The target is a PIN domain-containing protein from Chloroflexota.

Target sequence: MNNLDAIIDSSVLLSYKSGDPFTKNLMFKAIDEEISLGITTFSLFIIWSSSDFDRKSEMGFTSLIEYLTIIEITLENAKNAGNILRTSGALTKDIKSIEKFFIQEFQNQYSKIVITDSASNYDELKIDLTDPETFIKANQTTKTS

Starting minibinder: MTMEEVRLKAYKVHADYFPVGEAPDDPELYNELVDFIEGVEEGKYSAEEAEKRLEELIKKLEQ

Backbone model:
Amino acid sequence: MNNLDAIIDSSVLLSYKSGDPFTKNLMFKAIDEEISLGITTFSLFIIWSSSDFDRKSEMGFTSLIEYLTIIEITLENAKNAGNILRTSGALTKDIKSIEKFFIQEFQNQYSKIVITDSASNYDELKIDLTDPETFIKANQTTKTS
Amino acid sequence: MTMEEVRLKAYKVHADYFPVGEAPDDPELYNELVDFIEGVEEGKYSAEEAEKRLEELIKKLEQ
């Protein structure tokens, strides 16, 4: 298995969809195989369920995810993420808001930093986070040649 | 190229030239690329024909 450089959540893909230049740069690095990014199937469920999702979105994200590492949810992942939710004490009424418990489970499993544009969503969790701009700057190569 | 290699290259071309957050500069060429990808997924082409068609699309995109 190739080692991931980071795990991204759905907020990164939503920012990319809105034209954000940092997430665009991040995705182009993945497309060019300069970095390896993981994304959970639950995050993809959130993307496909967006209210403004159209045919352009479907073709664009289908093309993009061929260049991402798809992290599937196993039985053990579901049990562990459910336990994290139960012990967190969070009032979770929105199915999309449970994403963070899967993200925490996968950080526990893979020991990789999580890239998000919505760090405040994780306030009740002990999770190692960064944002797209910070990640890109830490991983820039010099292009003066 | 294998059919799988053609398919992956077509997806890369799509991602490079038609980012989701941007309206396509050339909507007709965009639709031509999408129609081609759908044809590949439906098994309409041999690997040789798909490769040739993709190269023609890339040349148009590079203009």
């Amino acid at each position: 298995m190739n080692n991931l450089d980071a795990i991204i959540d759905s907020s990164v893909l939503l920012s990319y969809k809105s034209g954000d230049p940092f997430t665009k740069n991040l995705m182009f690095k993945a497309i060019d195989e300069e970095i390896s990014l993981g994304i959970t199937t639950f995050s993809l469920f959130i993307i496909w369920s967006s209210s403004d999702f159209d045919r352009k979105s479907e073709m664009g994200f289908t093309s993009l995810i061929e260049y991402l590492t798809i992290i599937e949810i196993t039985l053990e992942n579901a049990k562990n993420a459910g336990n994290i939710l139960r012990t967190s004490g969070a009032l979770t009424k929105d199915i999309k808001s449970i994403e963070k418990f899967f993200i925490q489970e996968f950080q526990n499993q893979y020991s990789k930093i999580v890239i998000t544009d919505s760090a405040s969503n994780y306030d009740e969790l002990k999770i190692d986070l960064t944002d797209p701009e910070t990640f890109i700057k830490a991983n820039q190569t010099t292009k003066t040649s | 190229m294998t059919m799988e290699e053609v398919r992956l290259k077509a997806y890369k071309v799509h991602a490079d030239y038609f980012p989701v957050g941007e309206a396509p500069d050339d909507p007709e060429l965009y639709n031509e690329l999408v129609d081609f990808i759908e044809g590949v997924e439906e098994g309409k082409y041999s690997a040789e024909e798909a490769e040739k068609r993709l190269e023609e699309l890339i040349k148009k995109l590079e203009q």

All structures and binding outcomes here come from computational prediction, and none has been measured in an experiment.

What does A15E+E22R do to the starting design? A15, in the binder's first helix, rests against target I31. E22, in the binder's loop, forms a salt bridge with target K24 and a backbone hydrogen bond to K56.

Result: The mutant is a poorer predicted binder, with no reliable placement on the target, and is dropped. A charge beside greasy I31 and an arginine facing a lysine are both plausible liabilities.

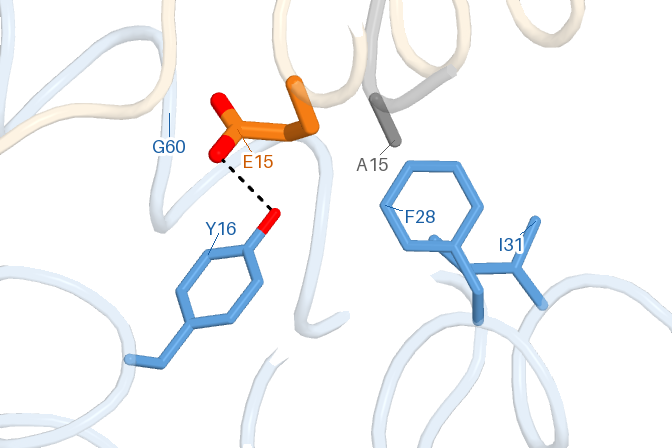
A15E near target Y16, F28, I31 and G60, with the old side chain gray, the new one orange and target residues blue. Here and below, any dashes link polar atoms that lie close in one sampled model; a bond that most other predictions lack is treated as absent in the text.

How about D16R+E22D? Binder D16, in the first helix, lies close to another negative charge, target D32, while E22 pairs with target K24.

Result: The modelled interaction gets much stronger, and this becomes the working design. R16 bridges to target D32, which binder K12 lets go, and packs against target F28. D22 keeps the glutamate's contacts. Relieving charge repulsion is a likely reason, though the two substitutions are not tested apart.

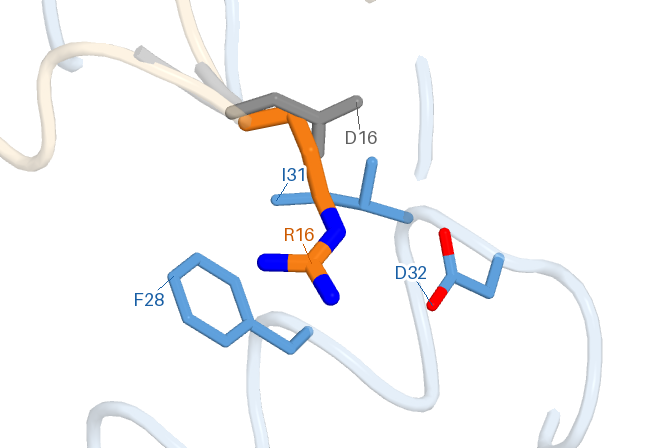
D16R with target F28, I31 and D32.

What happens with H14N? This histidine in the first helix leans on target M59 and S63.

Result: Predicted binding improves greatly, and N14 joins the working design. The asparagine hydrogen-bonds to target S63, while binder F18 and P19 gain backbone hydrogen bonds to target K56. A compact amide probably suits the serine's hydroxyl and lets the loop settle.

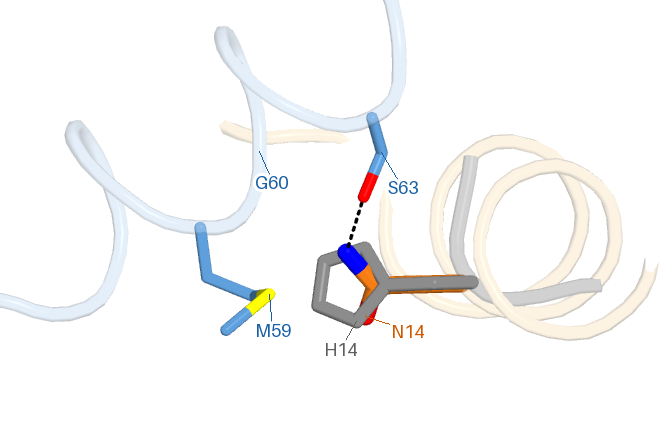
H14N with target M59, G60 and S63.

What follows from K9L+Y11R? Both sit in the first helix, where K9 has no consistent target partner and Y11 lies across target T62, S63 and E66.

Result: This is a far poorer predicted binder, so the working design stands. L9 also finds no partner, R11 only grazes target S63, E66 and Y67, and binder L8 loses its packing on E66. Losing the ring's broad contact may matter in this setting, but L9 could share the blame.

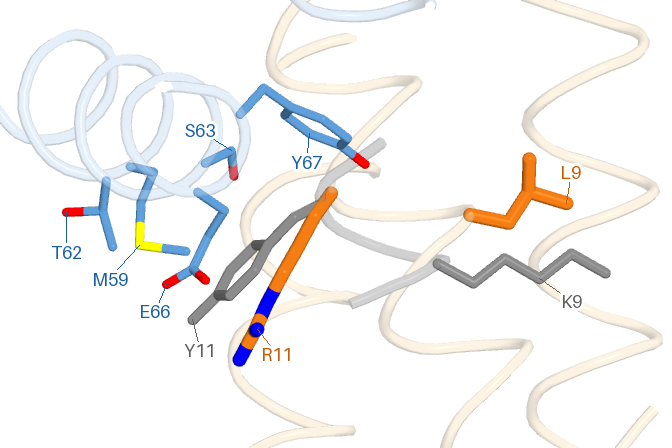
Y11R and K9L with target M59, T62, S63, E66 and Y67.

What about A15N+P19Y? A15 touches target I31. The loop's P19 packs against target Y16, K24 and F28, with a backbone hydrogen bond to K56.

Result: The modelled interaction gets weaker, and neither substitution is kept. N15 hydrogen-bonds to the backbone of target S63, and Y19 to that of target Y16 and G19. However, binder D22 loses its salt bridge to target K24. The new bonds may not repay that loss and the removal of a loop-stiffening proline.

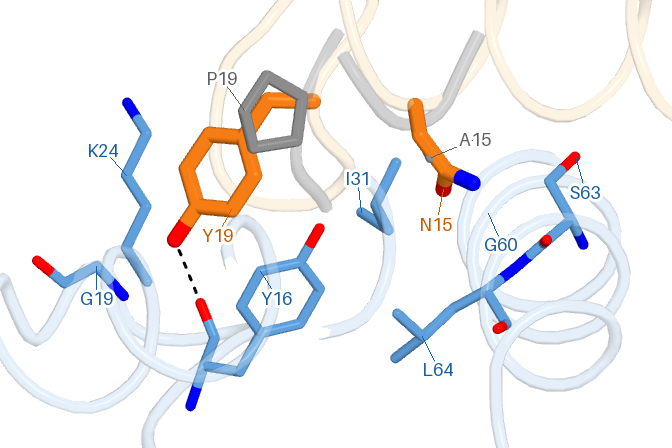
P19Y and A15N with target Y16, G19, K24, I31, G60, S63 and L64.

How does L8H+D22N compare? L8, in the first helix, contacts target E66 and Y67, including a backbone hydrogen bond to Y67. D22 pairs with target K24.

Result: Predicted binding is about level, and the working design stays. H8 keeps the leucine's contacts and adds hydrogen bonds to both target residues. N22 replaces the salt bridge with a hydrogen bond, so a full charge there seems dispensable, unless H8 is compensating.

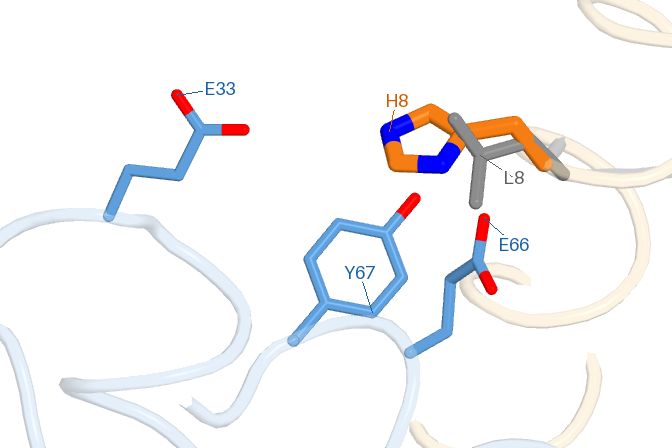
L8H with target E33, E66 and Y67.

What does R16F change? In the working design, binder R16 forms a salt bridge with target D32.

Result: The modelled interaction is essentially unchanged, and R16 stays. F16 gives up the bridge and packs against target F28. Aromatic contact can apparently stand in for the charge pair.

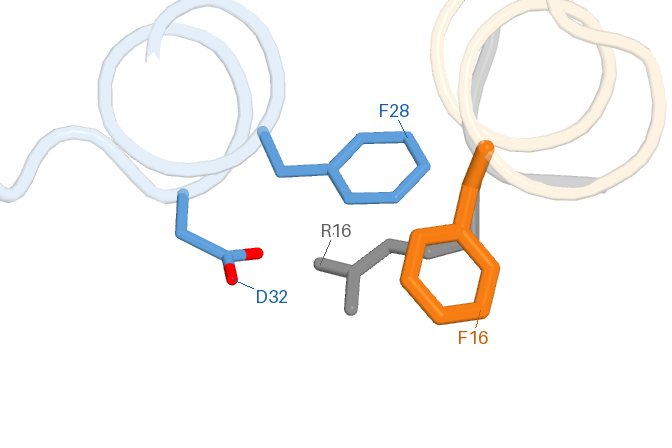
R16F with target F28 and D32.

And A15R? The binder's small alanine sits against target I31.

Result: Predicted binding falls sharply, and the mutant, which has no trustworthy pose, is discarded. This single substitution suggests that a long, charged side chain fits badly against this hydrophobic part of the target.

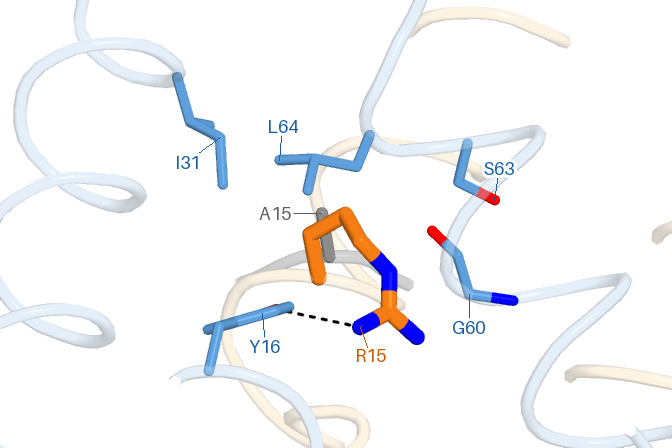
A15R with target Y16, I31, G60, S63 and L64.

What comes of F18Y+G21F in the loop? F18 makes a backbone hydrogen bond to target K56, and G21 only brushes that residue and the target stretch from Y16 to G19.

Result: The mutant is a poorer predicted binder and is set aside. Y18 keeps the backbone bond. F21 packs against target Y16, K17, G19, K24 and F28, while binder P19 loses its packing on Y16, K24 and F28. The new ring seems to displace the proline from a surface it already covers.

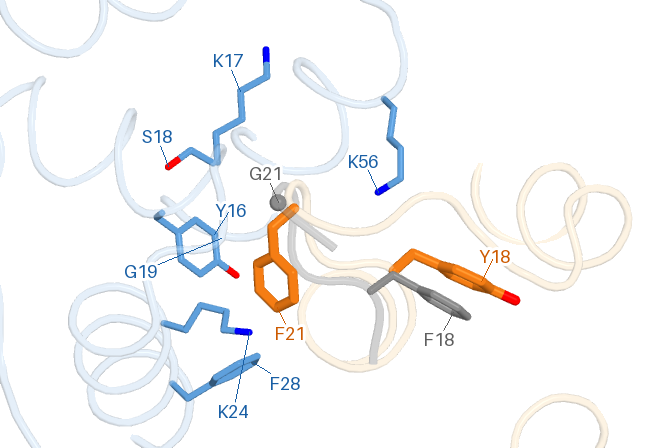
G21F and F18Y with target Y16, K17, S18, G19, K24, F28 and K56.

How does R16H fare? Again the starting point is the binder arginine paired with target D32.

Result: The predicted interaction holds about steady, and R16 is retained. H16 packs on target F28 and hydrogen-bonds to D32. With arginine, phenylalanine and histidine all comparable, avoiding a negative charge may matter more here than any particular contact.

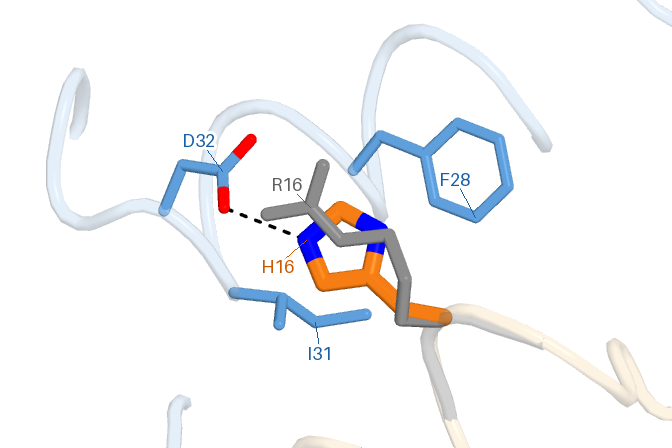
R16H with target F28, I31 and D32.

What is the effect of L8Y+K12P+G21E? In the first helix, L8 contacts target E66 and Y67, and K12 lies against target I31 and Y67. The loop's G21 skims the target around Y16 and K56.

Result: The modelled interaction gets much weaker, with no dependable pose, and all three are dropped. Proline lacks the backbone hydrogen that a helix needs, making K12P a natural suspect, though its effect is not isolated.

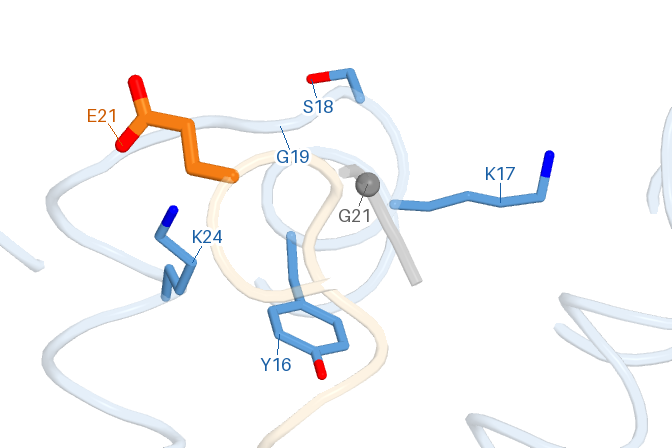
G21E, overlaid on the working design's pose, with target Y16, K17, S18, G19 and K24.

Where does F18L+E38P lead? F18 bonds through its backbone to target K56, and E38, in the binder's second helix, forms a salt bridge with target R55.

Result: Predicted binding weakens, leaving the working design as it is. L18 adds packing against target K56, M59 and G60, but P38 trades the salt bridge for contact with M59. That loss, or proline straining the helix, may outweigh the extra packing.

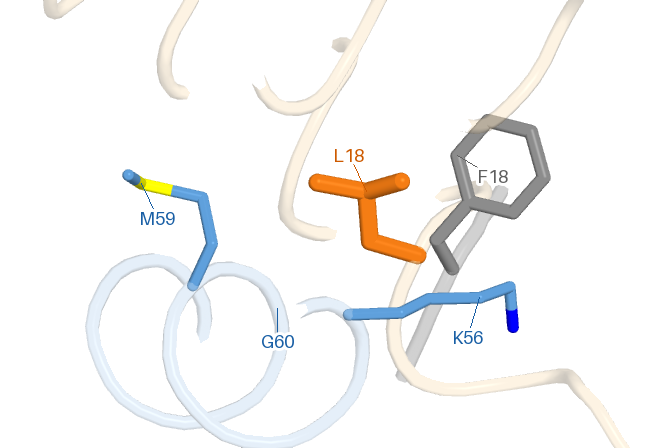
F18L with target K56, M59 and G60, the old binder overlaid on the new pose.

What does Y11R+A15V+V34T bring? Y11 covers target T62, S63 and E66, and A15 touches target I31. V34, in the second helix, rests on target R55 and M59.

Result: This is a better predicted binder and becomes the working design. V15 reaches target F28, I31, S63 and L64, R11 hydrogen-bonds to S63, and T34 keeps the M59 contact. Valine filling the hydrophobic patch is an appealing explanation, but no substitution can take sole credit. Y11R also appears in the much weaker K9L+Y11R mutant, so its value may depend on the substitutions around it.

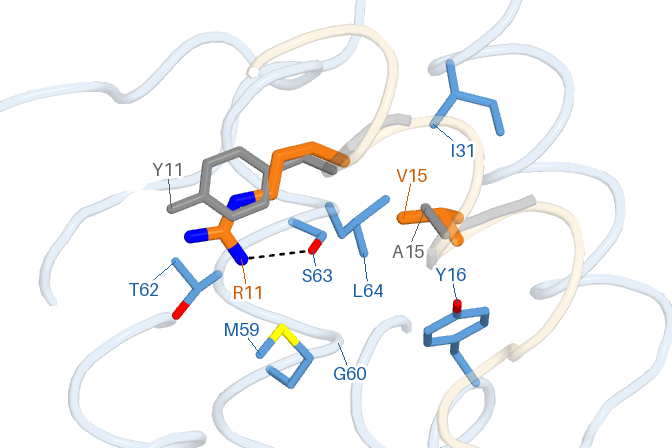
A15V and Y11R with target Y16, I31, M59, G60, T62, S63 and L64.

How does the design respond to L8R+F18I? L8 packs against target E66 and bonds through its backbone to Y67. F18 now makes only glancing contact with target K56.

Result: The modelled interaction weakens greatly, and the mutant is not kept. R8 gains a salt bridge to target E33 and contacts Y67 but leaves E66, while I18 has no lasting partner. Binder V15 loses target F28 and binder P24 loses target K56, hinting at a shift that the new bridge cannot offset.

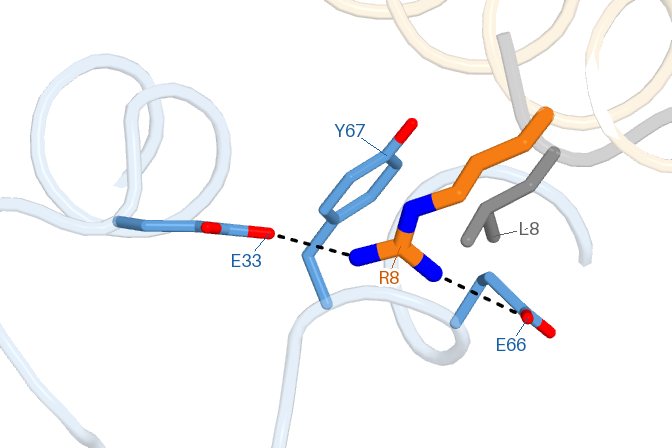
L8R with target E33, E66 and Y67.

What happens with R11L+V20Y? R11 hydrogen-bonds to target S63. The loop's V20 nestles among target Y16, K17, G60 and F61, with a backbone hydrogen bond to K56.

Result: Predicted binding is far weaker, so both are dropped. L11 packs on target S63 and E66 without the hydrogen bond. Y20 leaves target G60 and F61 for G19 and K24, and both it and binder P19 lose their backbone bonds to K56. Tyrosine is probably too large for the valine's niche, though L11 may contribute.

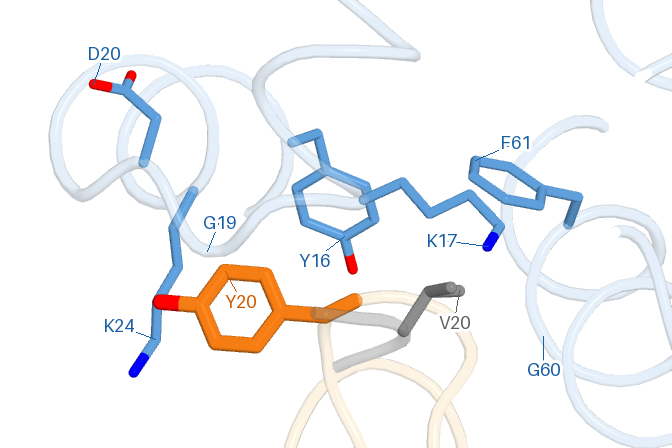
V20Y with target Y16, K17, G19, D20, K24, G60 and F61.

What about L8E+K9I+Y30L? L8 contacts target E66 and Y67, K9 just grazes Y67, and Y30, in the second helix, lies against target K56.

Result: The mutant is a much poorer predicted binder, has no reliable pose and is discarded. E8 would put a negative charge beside target E66, and L30 removes a ring from against K56, but the cause is unresolved.

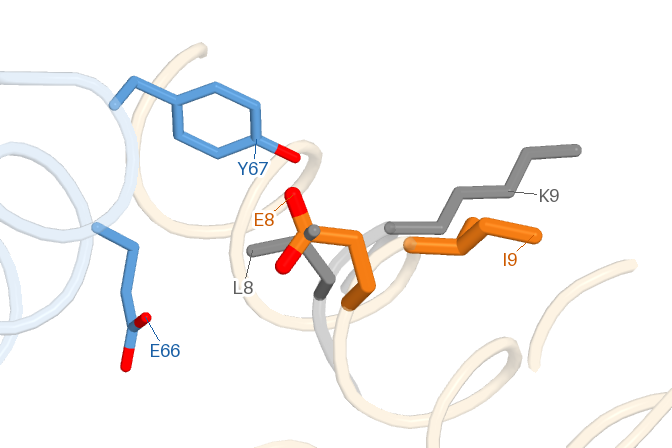
L8E and K9I, overlaid on the working design's pose, with target E66 and Y67.

The best design overall carries Y11R+H14N+A15V+D16R+E22D+V34T. It is a far better predicted binder than the start, and its interface is modelled with confidence.

Final minibinder: MTMEEVRLKARKVNVRYFPVGDAPDDPELYNELTDFIEGVEEGKYSAEEAEKRLEELIKKLEQ

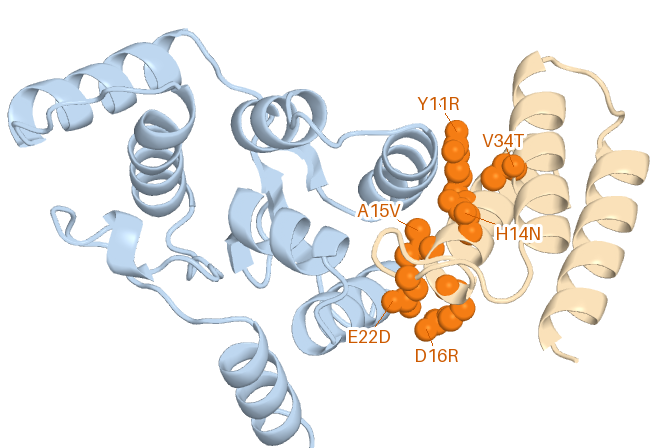
The final complex, with the target pale blue, the binder pale orange and side chains that differ from the start as orange spheres.

So what does this target want? Along the binder's first helix, the predictions favor a small hydrophobic residue at 15, such as valine, against target F28, I31 and L64. They favor asparagine at 14 to hydrogen-bond with target S63, the clearest gain from a single substitution. Position 16, beside target D32 and F28, accepts arginine, phenylalanine or histidine. R7, L8, R11 and K12 complete this face against target I31, S63, E66 and Y67.

In the loop, the predictions favor P19 and a compact V20 against target Y16, a small G21, and an acid or amide at 22 facing target K24. Backbone hydrogen bonds from 19, 20 and 22 hold target K56. In the second helix, Y30 also meets K56, T34 and I37 cover target M59, and E38 pairs with target R55.

The predictions argue against a long, charged residue at 15. On the less certain evidence of combined substitutions, they also disfavor like charges facing target K24, D32 or E66, prolines in the helices, and bulky rings at 19 to 21. Extra contacts appear to be worth little when they unseat the ones already in place.